User: How does a binder hold on to a surface where acidic side chains lie among tyrosines and aliphatic groups? The target is D-glycero-beta-D-manno-heptose-1,7-bisphosphate 7-phosphatase from Escherichia coli, and the binder is a nanobody.

Target sequence: MAKSVPAIFLDRDGTINVDHGYVHEIDNFEFIDGVIDAMRELKKMGFALVVVTNQSGIARGKFTEAQFETLTEWMDWSLADRDVDLDGIYYCPHHPQGSVEEFRQVCDCRKPHPGMLLSARDYLHIDMAASYMVGDKLEDMQAAVAANVGTKVLVRTGKPITPEAENAADWVLNSLADLPQAIKKQQKPAQ

Starting nanobody: EVQLVESGGGVVQPGRSLRLSCAASGFTIRKYPMHWVRQAPGKGLEWIGNIGVLGFIDYNPSLKSLVTISRDDSTNTLYLQMNSLRAEDTAIYYCARDQHRFVPNPGPDDLSWGKGTLVTVSS

This is the structural model for those sequences.
């Protein structure tokens, strides 16, 4: 058995689903066009799929952890129904300025800290150097750097890209939907 | 309905080996992380190890040389092989299914537990 497996680490809002702000209800969860097909192809290519998402809306009282869990189970089931089996789902419910006392804290899991990525590395036996981080913000790129993820991919489907985020990324793509082709082009022999 | 049924326990002499089974129903075993946990008389829960959805196996370092975890997807069954059993291995042995969210540090309330099977190591 191989000692490790490469992964695609995925932000949720603005990468998998349209960022409508504090998305916590099924009716407001909209998959971005083409991402389900891309995720399925990435699984076929041998990558683990790992969601890593900041959910500060929990700390800020915009929705409950139970509401987040319900939406997450639905998302997971919806993907599985289309032959996309997620290998991990990690979230951070914290914010140091949160209004909900249970979740108001400084933590190691909230991106740009690498805690969720490192936990996934250890639990799933991930080869970080062969892995990709896909997100729409600077903190996604910074978390990936801190966790030694091999390739940092910034997408245009979420928040507007800042110069700082672009400088931190290895690739800028229009969408996660473009990632399988981008990886295949990199892997072809330069001849 | 999720059900986990452990079997293979009983009285065994020190130095012998024993293989425990955990038959799963109501879900596909390969799609969830699965754990073995034991509880010796008068003690707390002791994690033995797990097998993740990607097939990698992790063990409690103190038990690693004594146990082997495996999974048979065709029979939906999890196994624990225990070798060179000692009196201190007397315990109730549980299998447990982790949540689909794959939180790496689950508490007892985050797991779906079997009923347990008693292993008594006695001469």

Advisor: It has to cover nonpolar surface while finding partners for the polar groups it takes out of water. The structures and binding effects discussed here are all computed predictions, not measurements. Numbering runs sequentially along each chain, with no antibody scheme. Each mutant is compared with the reference, the best design so far. Initially that is the starting nanobody, which has no reliable placement on the target.

User: Is the interaction likely to be reinforced by F102E?

Advisor: No, it is likely left just as poor. Trading an aromatic ring for a carboxylate in CDR3 gives no dependable complex, so the reference stands.

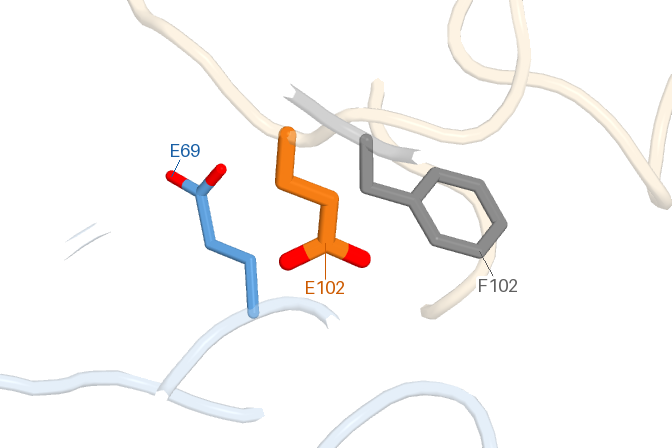
F102E near target Glu69, with the old binder overlaid on the new pose, the old side chain gray, the new one orange and the target blue. Throughout, dashed lines are the polar contacts of just the one model drawn; the description keeps to bonds found in a majority of the models.

User: Does the V103G mutant bind less well than the reference?

Advisor: No, it is predicted to do equally poorly. Glycine removes a branched side chain and should loosen CDR3, but the nanobody still has no settled position.

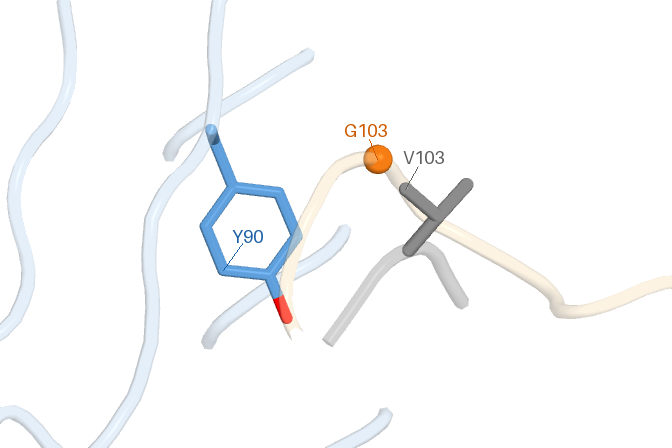
V103G beside target Tyr90.

User: Suppose F102Y is introduced. What happens to binding?

Advisor: Probably little change at all. With a hydroxyl added to this CDR3 ring, the modelled complex remains too uncertain to interpret.

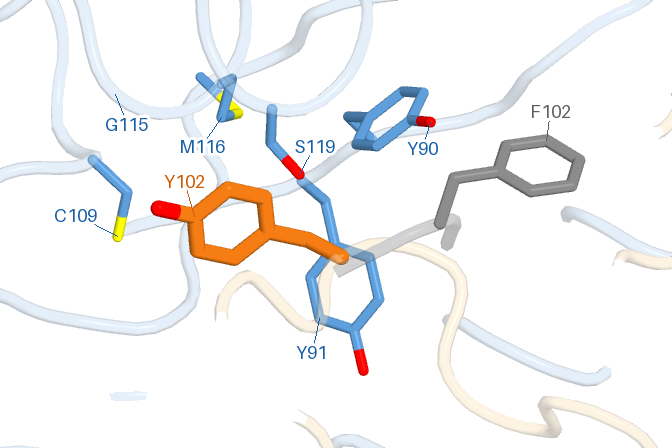
F102Y in overlay, with target residues including Tyr90, Tyr91 and Met116.

User: What's the verdict on H100Y?

Advisor: Neutral, with predicted binding as poor as before. The larger ring in CDR3 brings no trustworthy contacts, and the starting nanobody remains the reference.

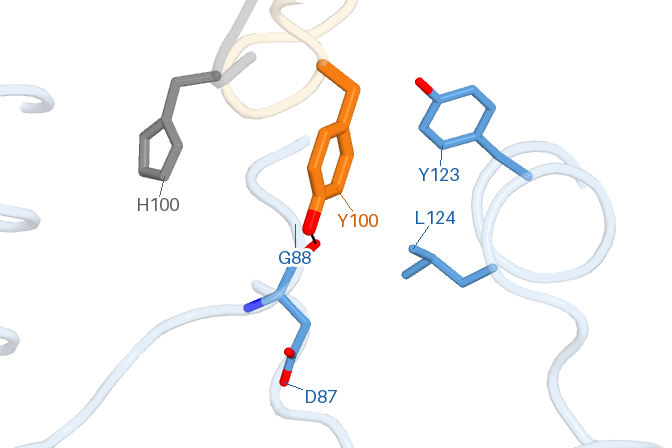
H100Y in overlay, with target Asp87, Gly88, Tyr123 and Leu124.

User: Are K31R, P33G and N105G together harmful or helpful to the complex?

Advisor: Helpful, by prediction, and this mutant becomes the reference. The nanobody now has a defined placement. In CDR1, Arg31 forms a salt bridge with target Asp85, and Gly33 just grazes target Tyr123. In CDR3, Gly105 makes a backbone-to-backbone hydrogen bond with target Tyr91, on a strand. Arginine pairs well with carboxylates, and the glycines may let the loops take new shapes, but no single mutation can be given the credit.

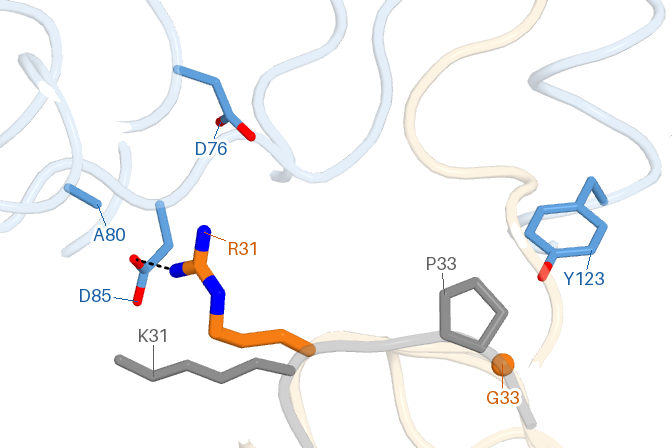
K31R and P33G with target Asp76, Ala80, Asp85 and Tyr123.

User: Could F56E, R101G and F102V together boost affinity?

Advisor: No, they are expected to reduce it. In the reference, Phe56 in CDR2 rests against target Lys3, Ser4, Val5 and His125, and Phe102 against target Thr72. Binder Arg101 forms a salt bridge with target Asp76 and hydrogen bonds to the backbone of target Leu86 and Ile89. The mutant has no credible placement. Losing aromatic packing or a charge pair could explain that, though the effects cannot be separated.

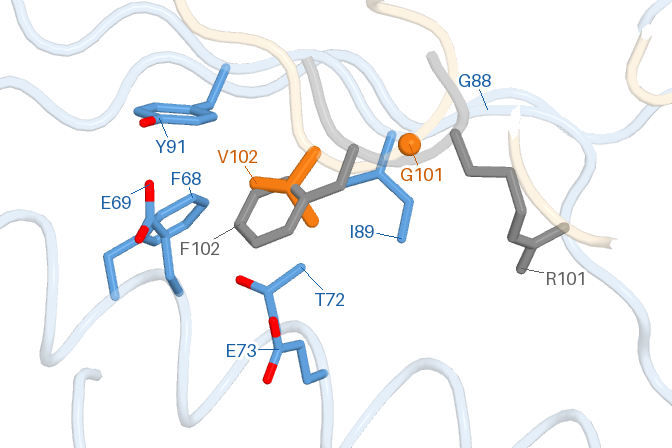
F102V and R101G with target residues including Glu69, Thr72, Ile89 and Tyr91.

User: Is R31D likely to reinforce the interaction?

Advisor: No, it is predicted to undermine it. Binder Arg31 pairs with target Asp85, and with aspartate there the placement becomes unreliable. Reversing the charge plausibly turns attraction into repulsion, so the arginine stays.

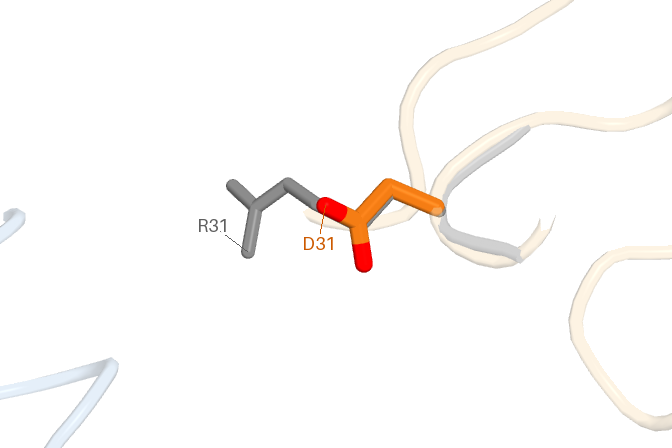
R31D in overlay, with no target residue near enough to draw.

User: Does the D110S mutant bind less well than the reference?

Advisor: No, it is predicted to bind slightly better, and it becomes the reference. Neither aspartate nor serine at this CDR3 position keeps contact with the target, although binder Phe102 gains packing against target Ile89. Any benefit is presumably indirect, perhaps through loop shape or reduced negative charge.

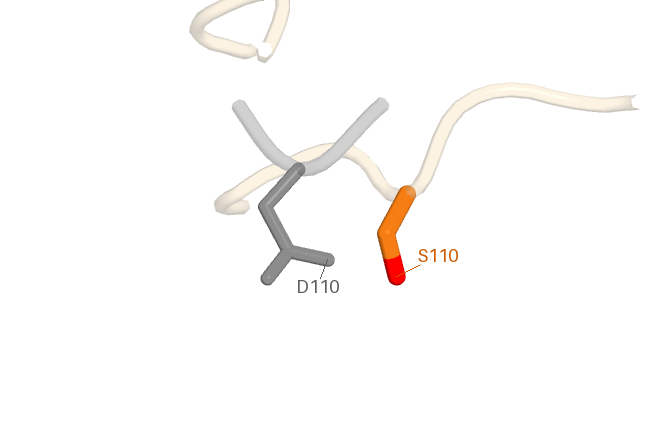
D110S, with no target residue in drawing range.

User: Suppose G33K, F56N and P104V go in together. What happens?

Advisor: Predicted binding weakens, so none is kept. In the reference, the Gly33 backbone hydrogen bonds to target Tyr123, Phe56 covers the target's N-terminal residues and His125, and Pro104 lies against target Tyr91. The mutant finds no convincing position. Crowding by lysine, loss of the aromatic ring or a less rigid CDR3 might each contribute.

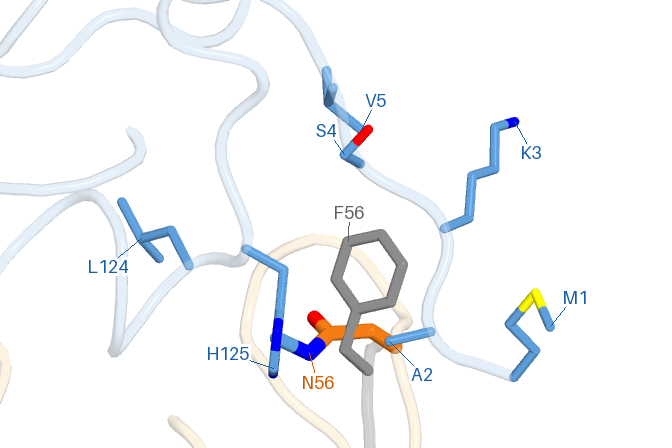
F56N with target Met1 through Val5, Leu124 and His125.

User: What's the verdict on H100R?

Advisor: Unfavourable, with weaker predicted binding, so the reference is unchanged. Binder His100 lies against target Tyr90 and Tyr123, whereas the arginine forms a salt bridge with target Glu69. Binder Gly105 and Pro106 gain contact with target His94, but Arg31 loses a salt bridge to target Asp76 and Phe56 leaves target Met1 and Val5. In this setting, the new charge pair seems not to repay the rearrangement.

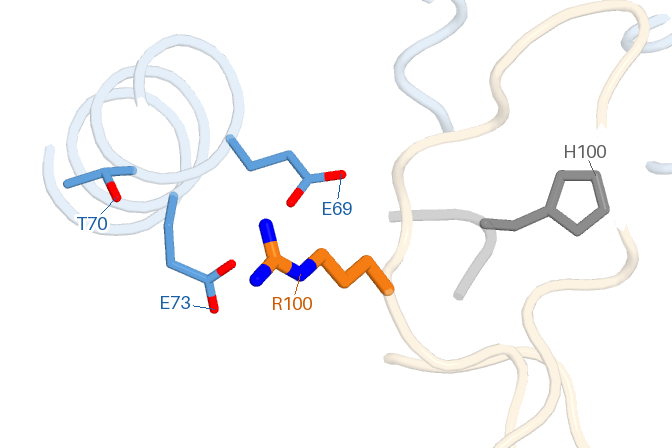
H100R in overlay, with target Glu69, Thr70 and Glu73.

User: Is M34Y harmful or helpful?

Advisor: Harmful, according to the prediction, and it is dropped. Met34 in CDR1 has no lasting target contact, yet the mutant loses its defined placement. The contacts do not explain this. The position usually faces a nanobody's core, where tyrosine may fit badly.

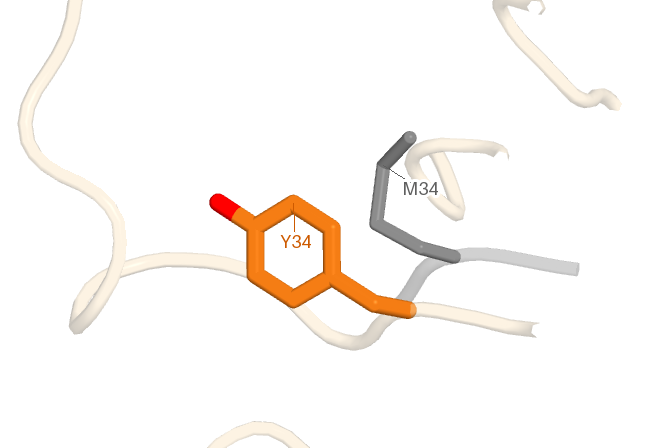
M34Y, with no target residue close enough to show.

User: Could R101M boost affinity?

Advisor: Yes, the predicted gain is large, and this mutant becomes the reference. Arg101 in CDR3 pairs with target Asp76 and bonds to the backbone of target Leu86 and Ile89. Methionine instead nestles between the target's Ile89 and its helix residues Glu69, Thr72 and Glu73.

The nanobody also shifts. Its His100 leaves target Tyr90 and Tyr123, while its Phe102 moves from target Thr72 to Tyr90 and forms backbone hydrogen bonds with target Ile89 and Tyr91. A flexible, uncharged side chain appears to suit the space between helix and strand, letting CDR3 align along that strand.

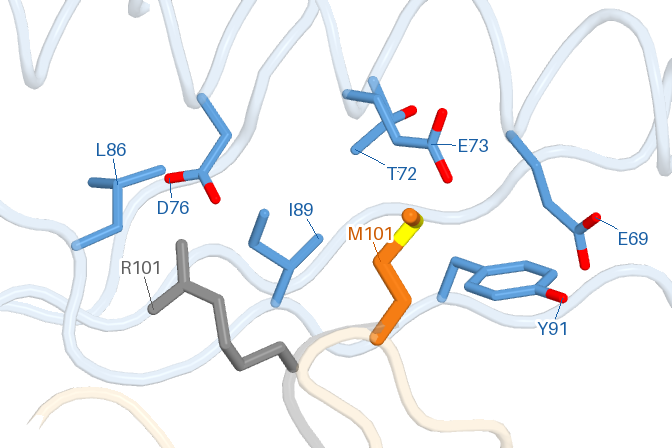
R101M with target residues including Glu69, Thr72, Glu73, Asp76 and Ile89.

User: Is the interaction likely to be reinforced by M101I?

Advisor: No, it is predicted to stay about the same, so methionine is retained. Isoleucine keeps target Thr72 and Ile89, gives up Glu69 and Glu73, and adds Tyr91. This suggests that nonpolar character matters more here than exact shape.

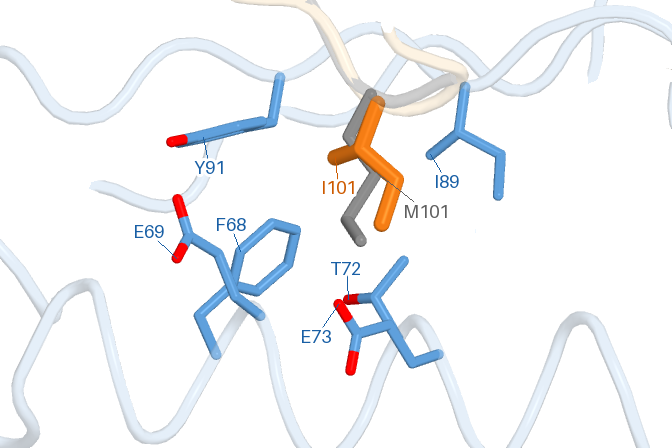
M101I with target Phe68, Glu69, Thr72, Glu73, Ile89 and Tyr91.

User: Does the mutant with L54V, H100L and F102L bind less well than the reference?

Advisor: Yes, less well in the prediction, and it is set aside. Leu54 in CDR2 touches target Val5, Ala48, Asp87 and Leu124, while the shorter valine reaches only Val5. Binder Leu100 swaps hydrogen bonds to the target's backbone for packing on its Glu73, Asp76 and Ile89. Binder Leu102 keeps the strand pairing but loses target Tyr123, which binder His35 and Asn50 now engage. Thinner packing and lost hydrogen bonds are both plausible causes, and neither is isolated.

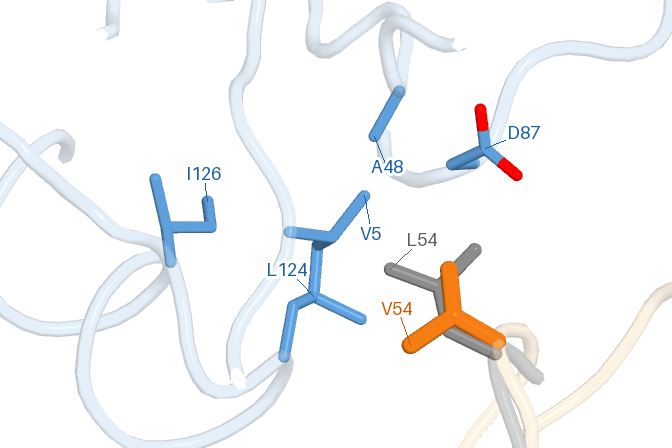
L54V with target Val5, Ala48, Asp87, Leu124 and Ile126.

User: Suppose D98W is introduced. What happens to binding?

Advisor: It is expected to weaken greatly, so Asp98 stays. This CDR3 aspartate hydrogen bonds to target Tyr123, whereas tryptophan only leans against it. Binder Leu54, Met101 and Pro104 also lose target Ala48, Glu73 and Gly115, respectively. The bulky ring may both deprive the tyrosine of a polar partner and nudge the interface apart.

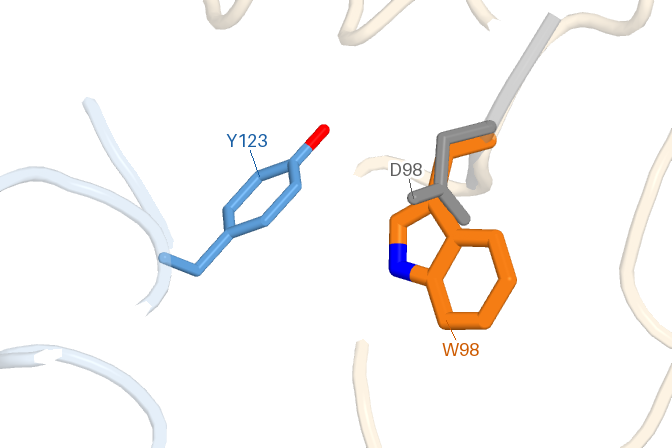
D98W beside target Tyr123.

User: What's the verdict on P106N?

Advisor: Favourable: predicted binding improves, making this the reference. Neither residue at this CDR3 position touches the target consistently, so contacts offer no explanation. Removing proline's backbone restraint might help the loop settle.

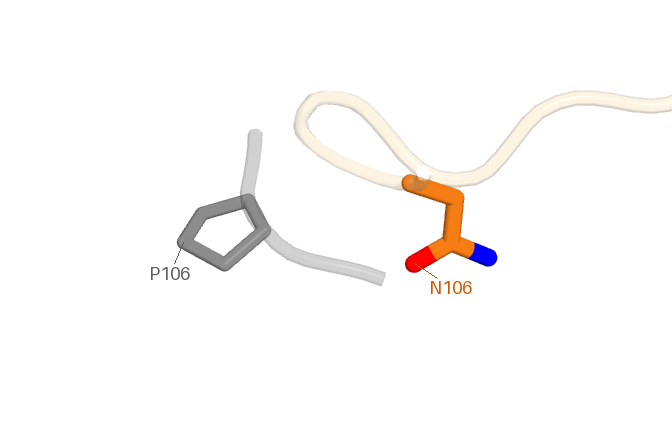
P106N in overlay, with no target residue near enough to show.

User: Is H100R harmful or helpful on this reference?

Advisor: Slightly helpful, by prediction, and it is carried forward. Binder His100 touches target Asp87 and hydrogen bonds with the backbone of target Leu86 and Ile89. Arginine keeps only the Leu86 bond but adds a salt bridge to target Asp76, while binder Met101 gains target Tyr91. The same mutation is unfavourable on the earlier reference, where binder Arg101 already holds that aspartate. R101M may have freed it, although the shifted pose and P106N also distinguish the two settings.

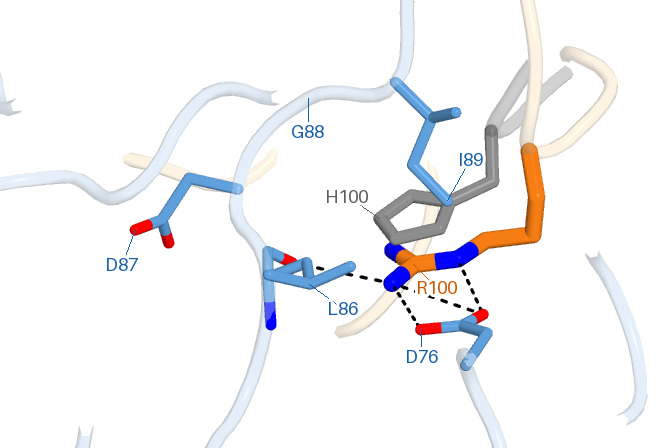
H100R with target Asp76 and Leu86 through Ile89.

User: Which design ranks best overall?

Advisor: The one carrying K31R, P33G, H100R, R101M, N105G, P106N and D110S. It is predicted to bind far better than the start, with a confidently modelled interface.

Its sequence: EVQLVESGGGVVQPGRSLRLSCAASGFTIRRYGMHWVRQAPGKGLEWIGNIGVLGFIDYNPSLKSLVTISRDDSTNTLYLQMNSLRAEDTAIYYCARDQRMFVPGNGPDSLSWGKGTLVTVSS

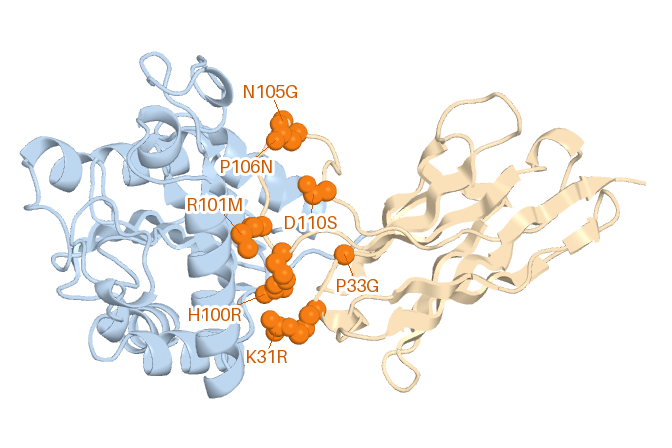
The whole final complex, with the target pale blue, the binder pale orange and side chains that differ from the start as orange spheres.

User: What does this target want from a binder?

Advisor: The predictions favor a CDR3 that pairs its backbone with the target's strand at Ile89 and Tyr91 and surrounds that pairing with nonpolar side chains. Binder Phe102 supplies the pairing and covers target Tyr90 and Tyr123, and either methionine or isoleucine suits binder position 101. Binder Val103 meets target Tyr91 and Pro93, while Pro104 sits against the patch around target Tyr90 and Met116.

Around that core, they favor arginines at binder positions 31 and 100 facing the target's acidic patch of Asp76 and Asp85, and a small polar partner for target Tyr123, such as binder Asp98. In CDR2, the large nonpolar Leu54 and Phe56 cover target Val5 and its surroundings, and Asp58 hydrogen bonds to target His125.

They disfavor an acid at binder position 31, tyrosine at 34, tryptophan at 98, and arginines at both 100 and 101. Shrinking the side chains at 54, 56 or 102 also looks risky, although those losses appear only in combined mutants.